A minibinder against a BolA family transcriptional regulator

The target was a BolA family transcriptional regulator from Pseudomonadota, or possibly one domain of it, with the sequence: METSETSETSMVTPEDIKSWITEKLPCDYIELDGDGQHFQAVIVSPAFAGKNTIQQHRLVYDALGTRMHAQIHALSMKTYTPEDWAAR

The starting design was a helical minibinder of 91 residues: QSEEEELDEFDFFIYNRGNYIEEYLLKNEDKIEDEELKRLMREFVRLNNRFKRLLEAAEEGGASEEERRELRRLYRRLRRLYREIMRRLRQ

Backbone model:
């Protein structure tokens, strides 16, 4: 009974997205907010070092994987290295 | 300013919609009875592959003005194809 992708049509929560990202991406800090349709993230990760904004966002998309296909309607992100975050 | 945002929007489309259609066709092509839908998906995949290659080049070394125009044309066409594909899948 519980083996299916739940029969519920429950909305994706910011906590779901946060969990999915941190499962694969090391994060010094991560903040997720959203209303089930549009989500906003601030993500601080040492993995972003040496990468431009587009490359940093791709790391997040890769971490989300197939969850990007069906479960996340819209996601805006601000990504930082720990160094850039501290210098804010 | 808007250039970086535009390239990110293209990446999001690939991850959100482009890869979905590719995986769908790969897994289900033999089961699709609607020949027009199958043709649309094949066209989508072909254009999406060109879109990915051009986008990668733009992100790595910058794109010429002509390449940026081609990216925008591909994106518009891919969005139109996506809408029609999804309309048929929902039937």
């Amino acid at each position: 009974m519980e083996t299916s992708e739940t029969s519920e049509t429950s909305m994706v929560t910011p906590e779901d997205i946060k969990s999915w990202i941190t499962e694969k991406l090391p994060c010094d800090y991560i903040e997720l907010d959203g209303d089930g349709q549009h989500f906003q993230a601030v993500i601080v990760s040492p993995a972003f070092a040496g990468k431009n904004t587009i490359q940093q966002h791709r790391l997040v998309y890769d971490a989300l994987g197939t969850r990007m296909h069906a479960q996340i309607h819209a996601l805006s992100m601000k990504t930082y290295t720990p160094e850039d975050w501290a210098a804010r | 300013q808007s250039e970086e945002e535009e390239l990110d929007e293209f990446d999001f489309f690939i991850y959100n919609r482009g890869n979905y259609i590719e995986e769908y066709l790969l897994k289900n092509e033999d089961k699709i009875e609607d020949e027009e839908l199958k043709r649309l998906m094949r066209e989508f995949v072909r254009l999406n592959n060109r879109f990915k290659r051009l986008l990668e080049a733009a992100e790595e070394g910058g794109a010429s003005e002509e390449e940026r125009r081609e990216l925008r044309r591909l994106y518009r066409r891919l969005r139109r194809l996506y809408r029609e594909i999804m309309r048929r899948l929902r039937q």

The site ran from Asn52 to Leu75 of the target. Its helical portion presented Thr53, Ile54, His57, Arg58, Tyr61 and Asp62, followed by Met68 and His69. A loop carrying Ile72 and His73 then led into a strand at Ala74 and Leu75. The starting binder met this surface mainly with its first helix, from Glu4 to Tyr20, while Glu56 and Glu59 of its second helix paired with the target's Arg58.

All structures and changes in binding described here were computed predictions, not measurements. Each mutant was made from the best design so far, called the reference, and compared with it; its swaps were carried forward only if it improved on that design.

The mutant with methionine in place of Phe12 and lysine in place of Glu59 was predicted to bind the target far worse. In the reference, Phe12 had rested against the target's Tyr61, Met68 and Ala74, while Glu59 had lain against target Ile54 and formed a salt bridge with Arg58. The mutant could not be placed reliably on the target. Losing an aromatic ring and bringing a positive charge toward an arginine were both plausible causes, but their effects could not be separated.

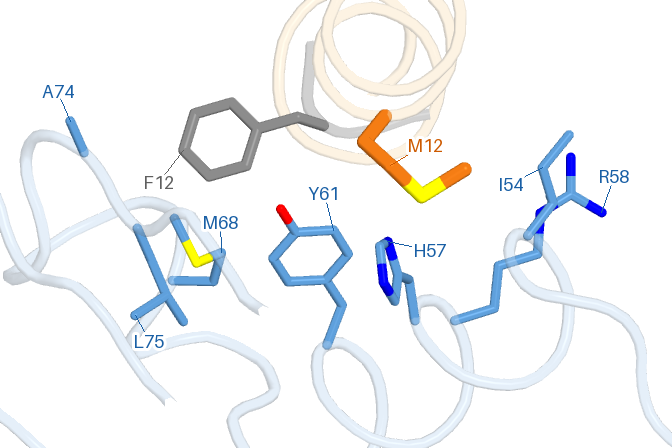
Methionine (orange) in place of Phe12 (gray), with target residues including Tyr61, Met68 and Ala74 in blue. Only one of the repeated predictions is pictured each time, with dashes for its possible hydrogen bonds; the text counts only contacts that most of the models share.

Lysine in place of Asn16, together with aspartate in place of Arg17, gave better predicted binding, and this mutant became the reference. Asn16 had hydrogen-bonded to the target backbone at Met68 and Ile72. Lysine kept those bonds, added the backbone of His69 and lay against Met68 and His73, as suits a long side chain whose ammonium tip can donate to several carbonyls. Asp17 only grazed target His69, whereas Arg17 had made no lasting contact, and Tyr82 of the binder's third helix gained a hydrogen bond to that histidine. The contacts pointed toward the lysine, although this mutant alone could not assign the credit.

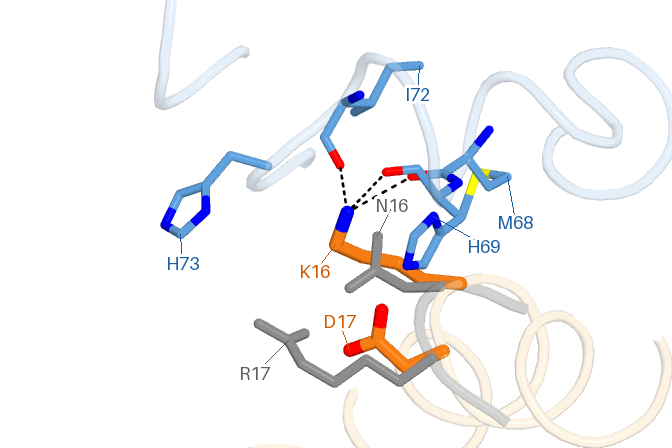
Lysine in place of Asn16 and aspartate in place of Arg17, with target Met68, His69, Ile72 and His73.

Methionine in place of Tyr15 was predicted to disfavor complex formation strongly. In the reference, this first-helix tyrosine had leaned on the target's Arg58 and Tyr61. Methionine touched Tyr61 and Asp62 instead, and the binder's Glu56 lost its salt bridge to Arg58. A broad ring could probably support the arginine in a way that a slender, flexible chain could not.

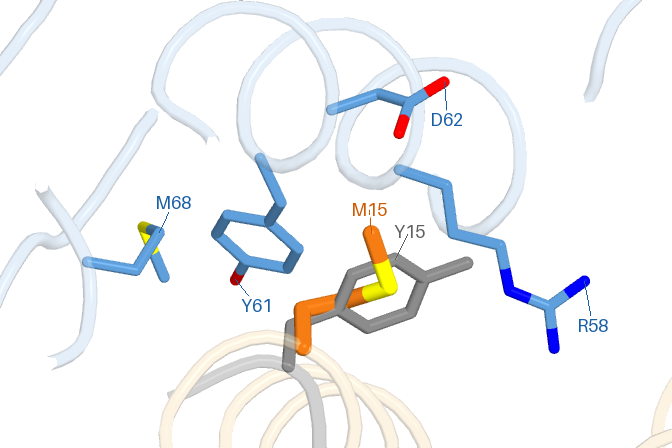
Methionine in place of Tyr15, with target Arg58, Tyr61, Asp62 and Met68.

With alanine in place of Phe12, modelled binding was much weaker. The phenyl ring had covered the target's Tyr61, Met68 and Ala74, and without it no dependable arrangement of the complex emerged. Because this swap came alone, it implicated position 12 directly: a methyl group was presumably too small to cover that hydrophobic patch.

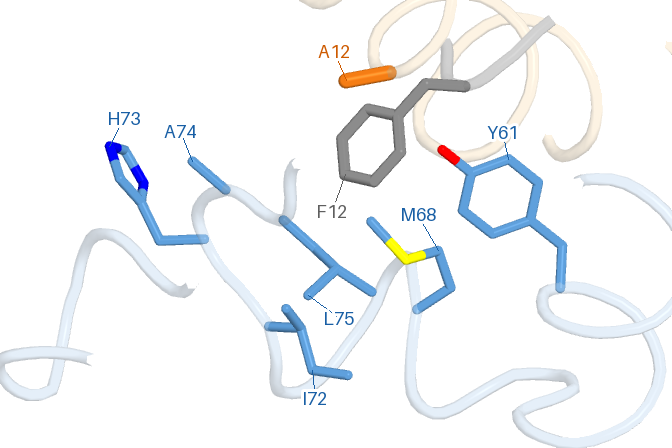
Alanine in place of Phe12, with target residues including Tyr61, Met68, Ala74 and Leu75.

The mutant with glutamine in place of Asp8 was expected to bind less strongly. The aspartate, on the first helix, had touched target His57 and hydrogen-bonded to both His57 and Tyr61. Glutamine still lay against the histidine but formed neither bond. Elsewhere, the binder's Glu4 no longer packed against target Thr53, and its Glu56 lost the salt bridge to target Arg58.

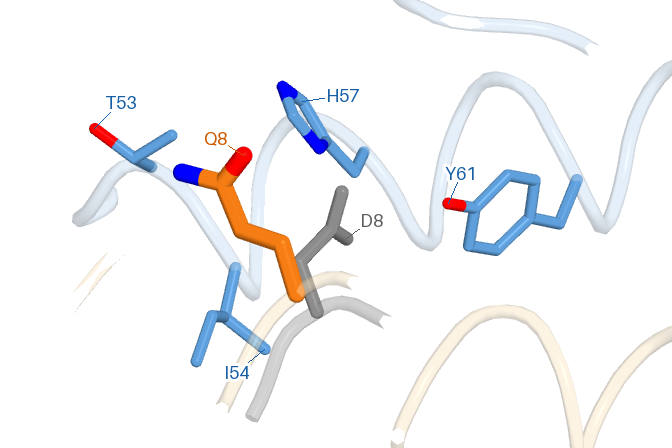
Glutamine in place of Asp8, with target Thr53, Ile54, His57 and Tyr61.

The mutant with valine in place of Asp8 was predicted to bind better and became the reference. Like glutamine, valine gave up the hydrogen bonds to target His57 and Tyr61 while staying against His57, so those bonds were evidently dispensable. A compact nonpolar group may have fitted there without the cost of stripping water from a polar one, a cost that glutamine would have paid with no bond in return.

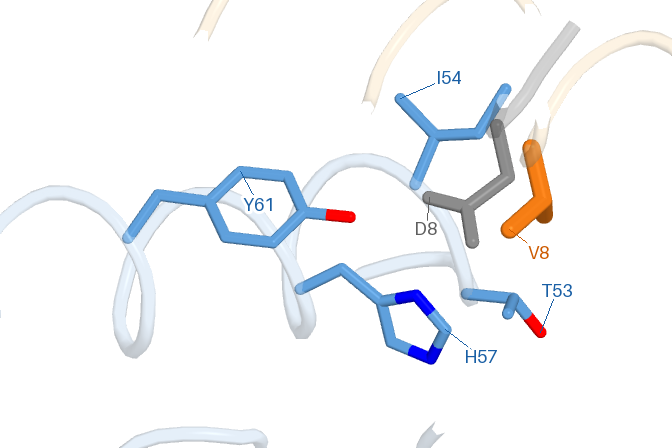
Valine in place of Asp8, with target Thr53, Ile54, His57 and Tyr61.

Proline in place of Tyr15 was dropped, with far worse predicted binding. The ring that had met the target's Arg58 and Tyr61 was gone, and the binder found no well-defined position. Proline also lacks a backbone amide hydrogen and may have distorted the helix that bore most of the interface.

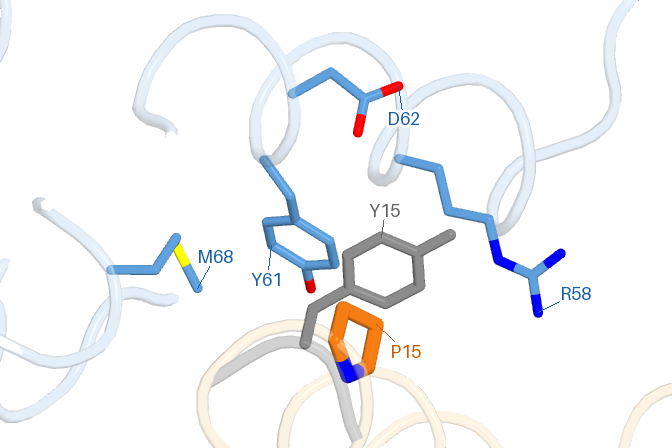
Proline in place of Tyr15, laid onto the earlier design's pose, with target Arg58, Tyr61, Asp62 and Met68.

Asparagine in place of Tyr20 strongly disfavored the complex in the predictions. Both side chains reached target His69 from the first helix, but the mutant lost the hydrogen bond between the binder's Tyr82 and that histidine. The small amide probably offered less surface than an aromatic ring for holding the imidazole in position.

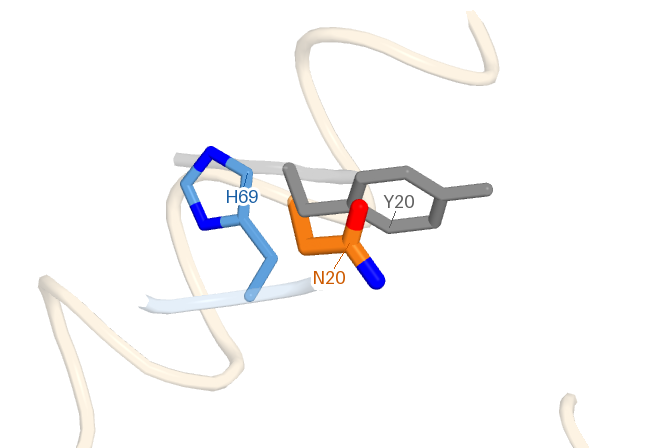
Asparagine in place of Tyr20, with target His69.

Computed binding with arginine in place of Tyr20 was much weaker. Arginine also lay against target His69, which gained packing from the binder's Lys16 and a hydrogen bond from its Glu23. However, Lys16 lost both its backbone bond and its packing at target Met68, and the binder's Val8 parted from target His57. The extra contacts around one residue appeared to come at the expense of the fit along the helix.

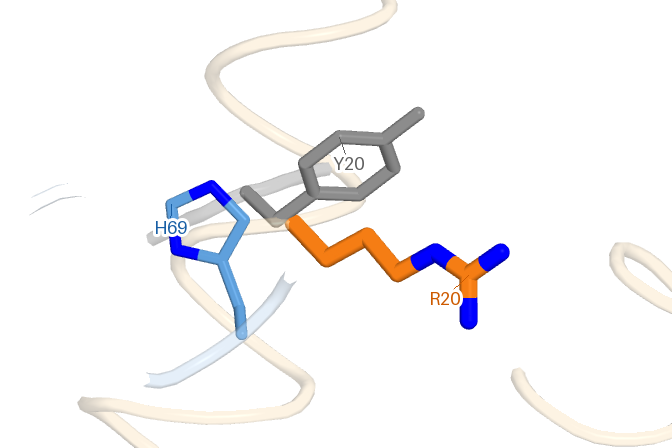
Arginine in place of Tyr20, with target His69.

The mutant with lysine in place of Tyr15 was expected to bind far less strongly. Tyrosine had packed against the target's Arg58 and Tyr61, whereas lysine yielded no trustworthy model of the complex. Besides removing the ring, the swap would have put a positive charge beside the arginine, a likely source of repulsion.

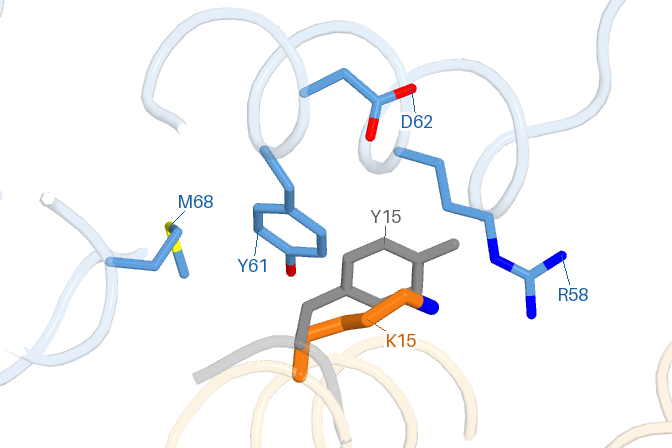
Lysine in place of Tyr15, with target Arg58, Tyr61, Asp62 and Met68.

The mutant with aspartate in place of Leu55 was predicted to bind far worse. Either residue at this second-helix position merely brushed target Arg58, so direct contact did not explain the result. The losses lay elsewhere, in the salt bridge from binder Glu59 to target Arg58 and the hydrogen bond from binder Tyr82 to target His69. Leucine may have helped to hold the binder's own helices together, a role ill suited to a charged residue of low helix propensity.

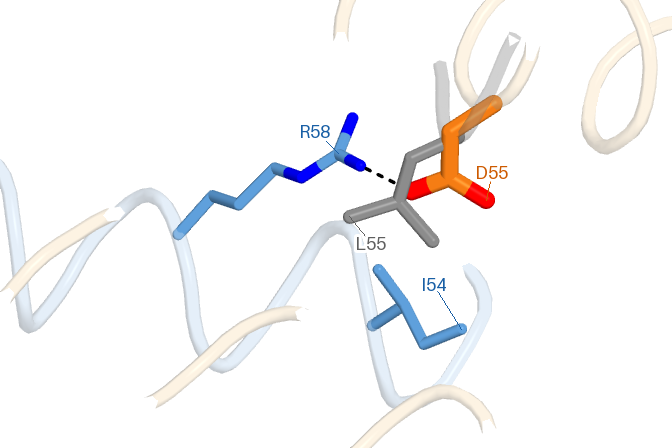
Aspartate in place of Leu55, with the old binder laid onto the new pose beside target Ile54 and Arg58.

Asparagine in place of Lys16 was discarded, its predicted binding far worse. The restored asparagine touched target Met68 and His69 and bonded to the backbone of His69, but lacked the lysine's backbone bonds to Met68 and Ile72 and its packing against His73. Since the binder's Asp17 remained, this reversal isolated the lysine and supported its importance in the earlier paired swap.

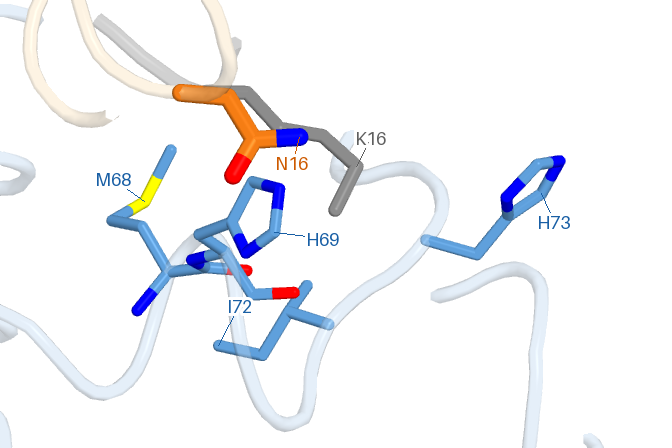
Asparagine in place of Lys16, with target Met68, His69, Ile72 and His73.

Tyrosine in place of Phe12, combined with threonine in place of Lys16, was predicted to disfavor the complex heavily. In this reference, Phe12 had reached target Leu75 as well as Tyr61, Met68 and Ala74. Tyrosine kept Tyr61 and Met68 and bonded to the backbone of His73, but lost the strand residues. Threonine retained only packing against target Met68, and the binder's Val8 left target His57. A hydroxyl in a nonpolar patch, a side chain too short to reach the loop, or both could have been responsible.

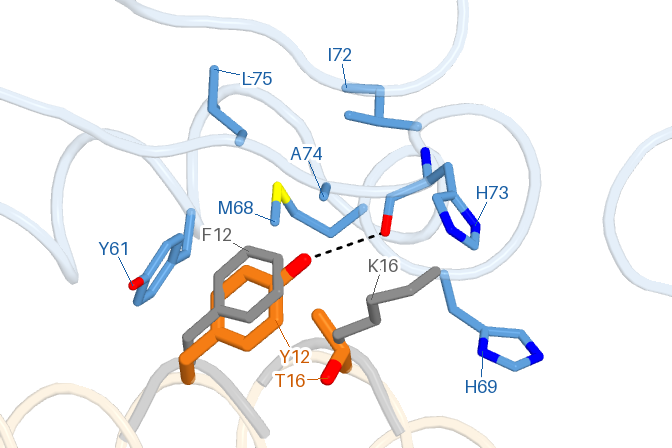
Tyrosine in place of Phe12 and threonine in place of Lys16, with target residues including Tyr61, Met68, His73 and Leu75.

With leucine in place of Glu56 and arginine in place of Glu59, modelled binding was much weaker. Glu56 had no persistent target contact in this reference, and leucine made none. Arg59 stayed against target Ile54, but set a like charge beside target Arg58 where there had been a salt bridge. New hydrogen bonds from the binder's Lys16 and Asp17 to target His69 did not compensate. Repulsion was a likely cause, though an effect of the leucine could not be excluded.

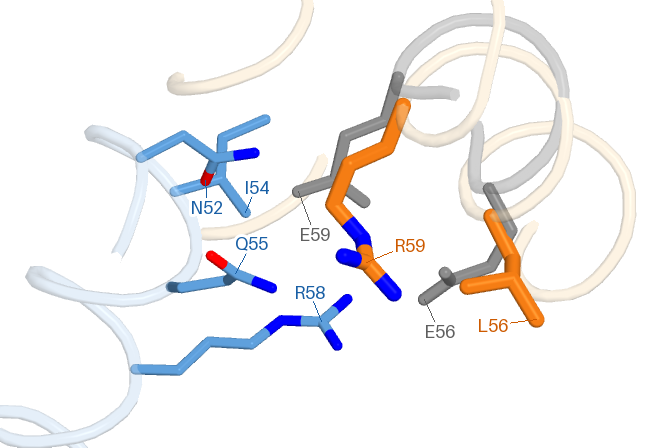
Arginine in place of Glu59 and leucine in place of Glu56, with target Asn52, Ile54, Gln55 and Arg58.

The mutant with phenylalanine in place of Tyr15 and proline in place of Glu59 was expected to bind less strongly. Phenylalanine preserved the packing against target Arg58 and Tyr61, while proline gave up the glutamate's contacts with target Ile54 and Arg58. Target His69 gained hydrogen bonds from the binder's Lys16 and Asp17 but lost that from Tyr82. The decline was milder than with the other swaps of Tyr15, consistent with a need for the ring, but the accompanying proline left the value of the hydroxyl unresolved.

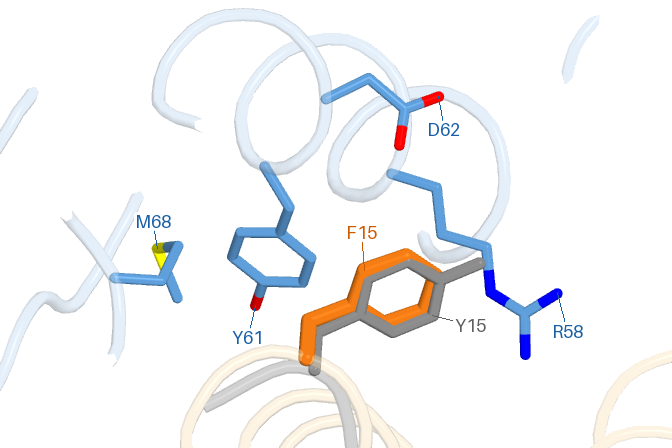
Phenylalanine in place of Tyr15, with target Arg58, Tyr61, Asp62 and Met68.

The mutant with proline in place of Glu4 and tyrosine in place of Lys16 was predicted to bind far worse. Glu4 had hydrogen-bonded to target Thr53, and Lys16 to the target backbone at Met68, His69 and Ile72. The mutant's placement was too uncertain for new contacts to be read. A bulky ring was unlikely to reproduce the lysine's bonds, and proline could not make the glutamate's, so either swap may have contributed.

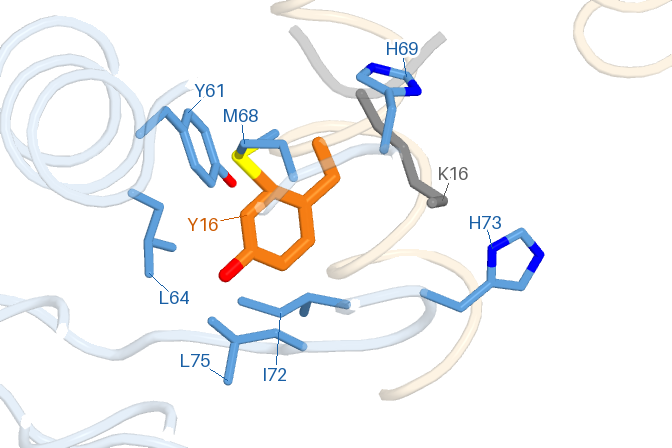
Tyrosine in place of Lys16, with target residues including Met68, His69, Ile72 and His73.

Aspartate in place of Glu59 was kept, with better predicted binding. The shorter acid remained against target Ile54 but exchanged the salt bridge with Arg58 for a hydrogen bond to Asn52. In the resulting complex, the binder's Glu56 paired with target Arg58. The gain may therefore have come from a division of labor, with the acids engaging different partners while keeping negative charge near the arginine.

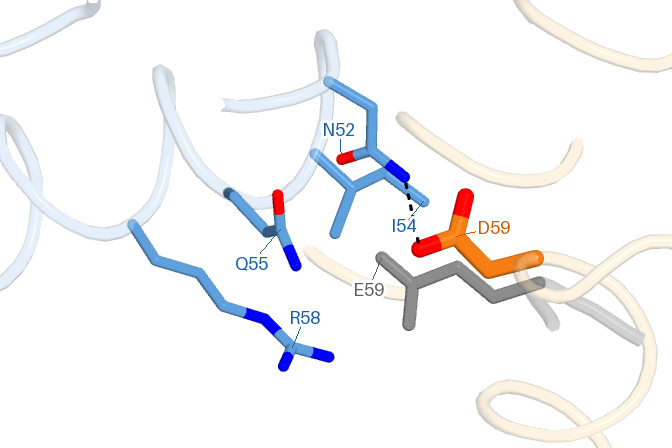
Aspartate in place of Glu59, with target Asn52, Ile54, Gln55 and Arg58.

That mutant was the best design overall, carrying valine in place of Asp8, lysine in place of Asn16, aspartate in place of Arg17 and aspartate in place of Glu59. Its interface was modelled with confidence, and its predicted binding was far better than that of the starting design.

Its sequence was: QSEEEELVEFDFFIYKDGNYIEEYLLKNEDKIEDEELKRLMREFVRLNNRFKRLLEAADEGGASEEERRELRRLYRRLRRLYREIMRRLRQ

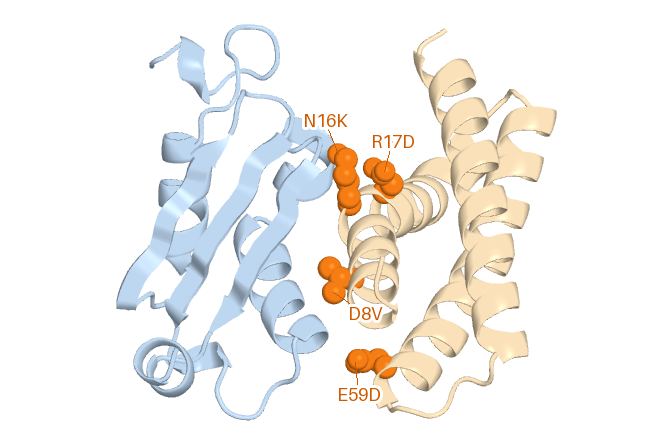
The whole final complex, with the target in pale blue, the binder in pale orange and the side chains that differ from the start as orange spheres.

Taken together, the predictions favored a binder whose first helix carried the interface. They favored phenylalanine at position 12 for the target's hydrophobic patch of Tyr61, Met68, Ala74 and Leu75, an aromatic ring at 15 against target Arg58 and Tyr61, and tyrosine at 20 against target His69. Lysine suited position 16, where it reached the target backbone at Met68, His69 and Ile72, and a compact nonpolar valine suited position 8, beside target His57. In support, the best design offered Glu4 to target Thr53, Glu56 to target Arg58, the short acid Asp59 to target Asn52 and Ile54, and Tyr82 to target His69.

The predictions weighed against removing the rings at binder positions 12, 15 and 20, shortening Lys16, or putting an acid in place of Leu55. Positive charge near target Arg58 and proline in the contacting helices also appeared unfavorable, although much of that evidence came from paired swaps.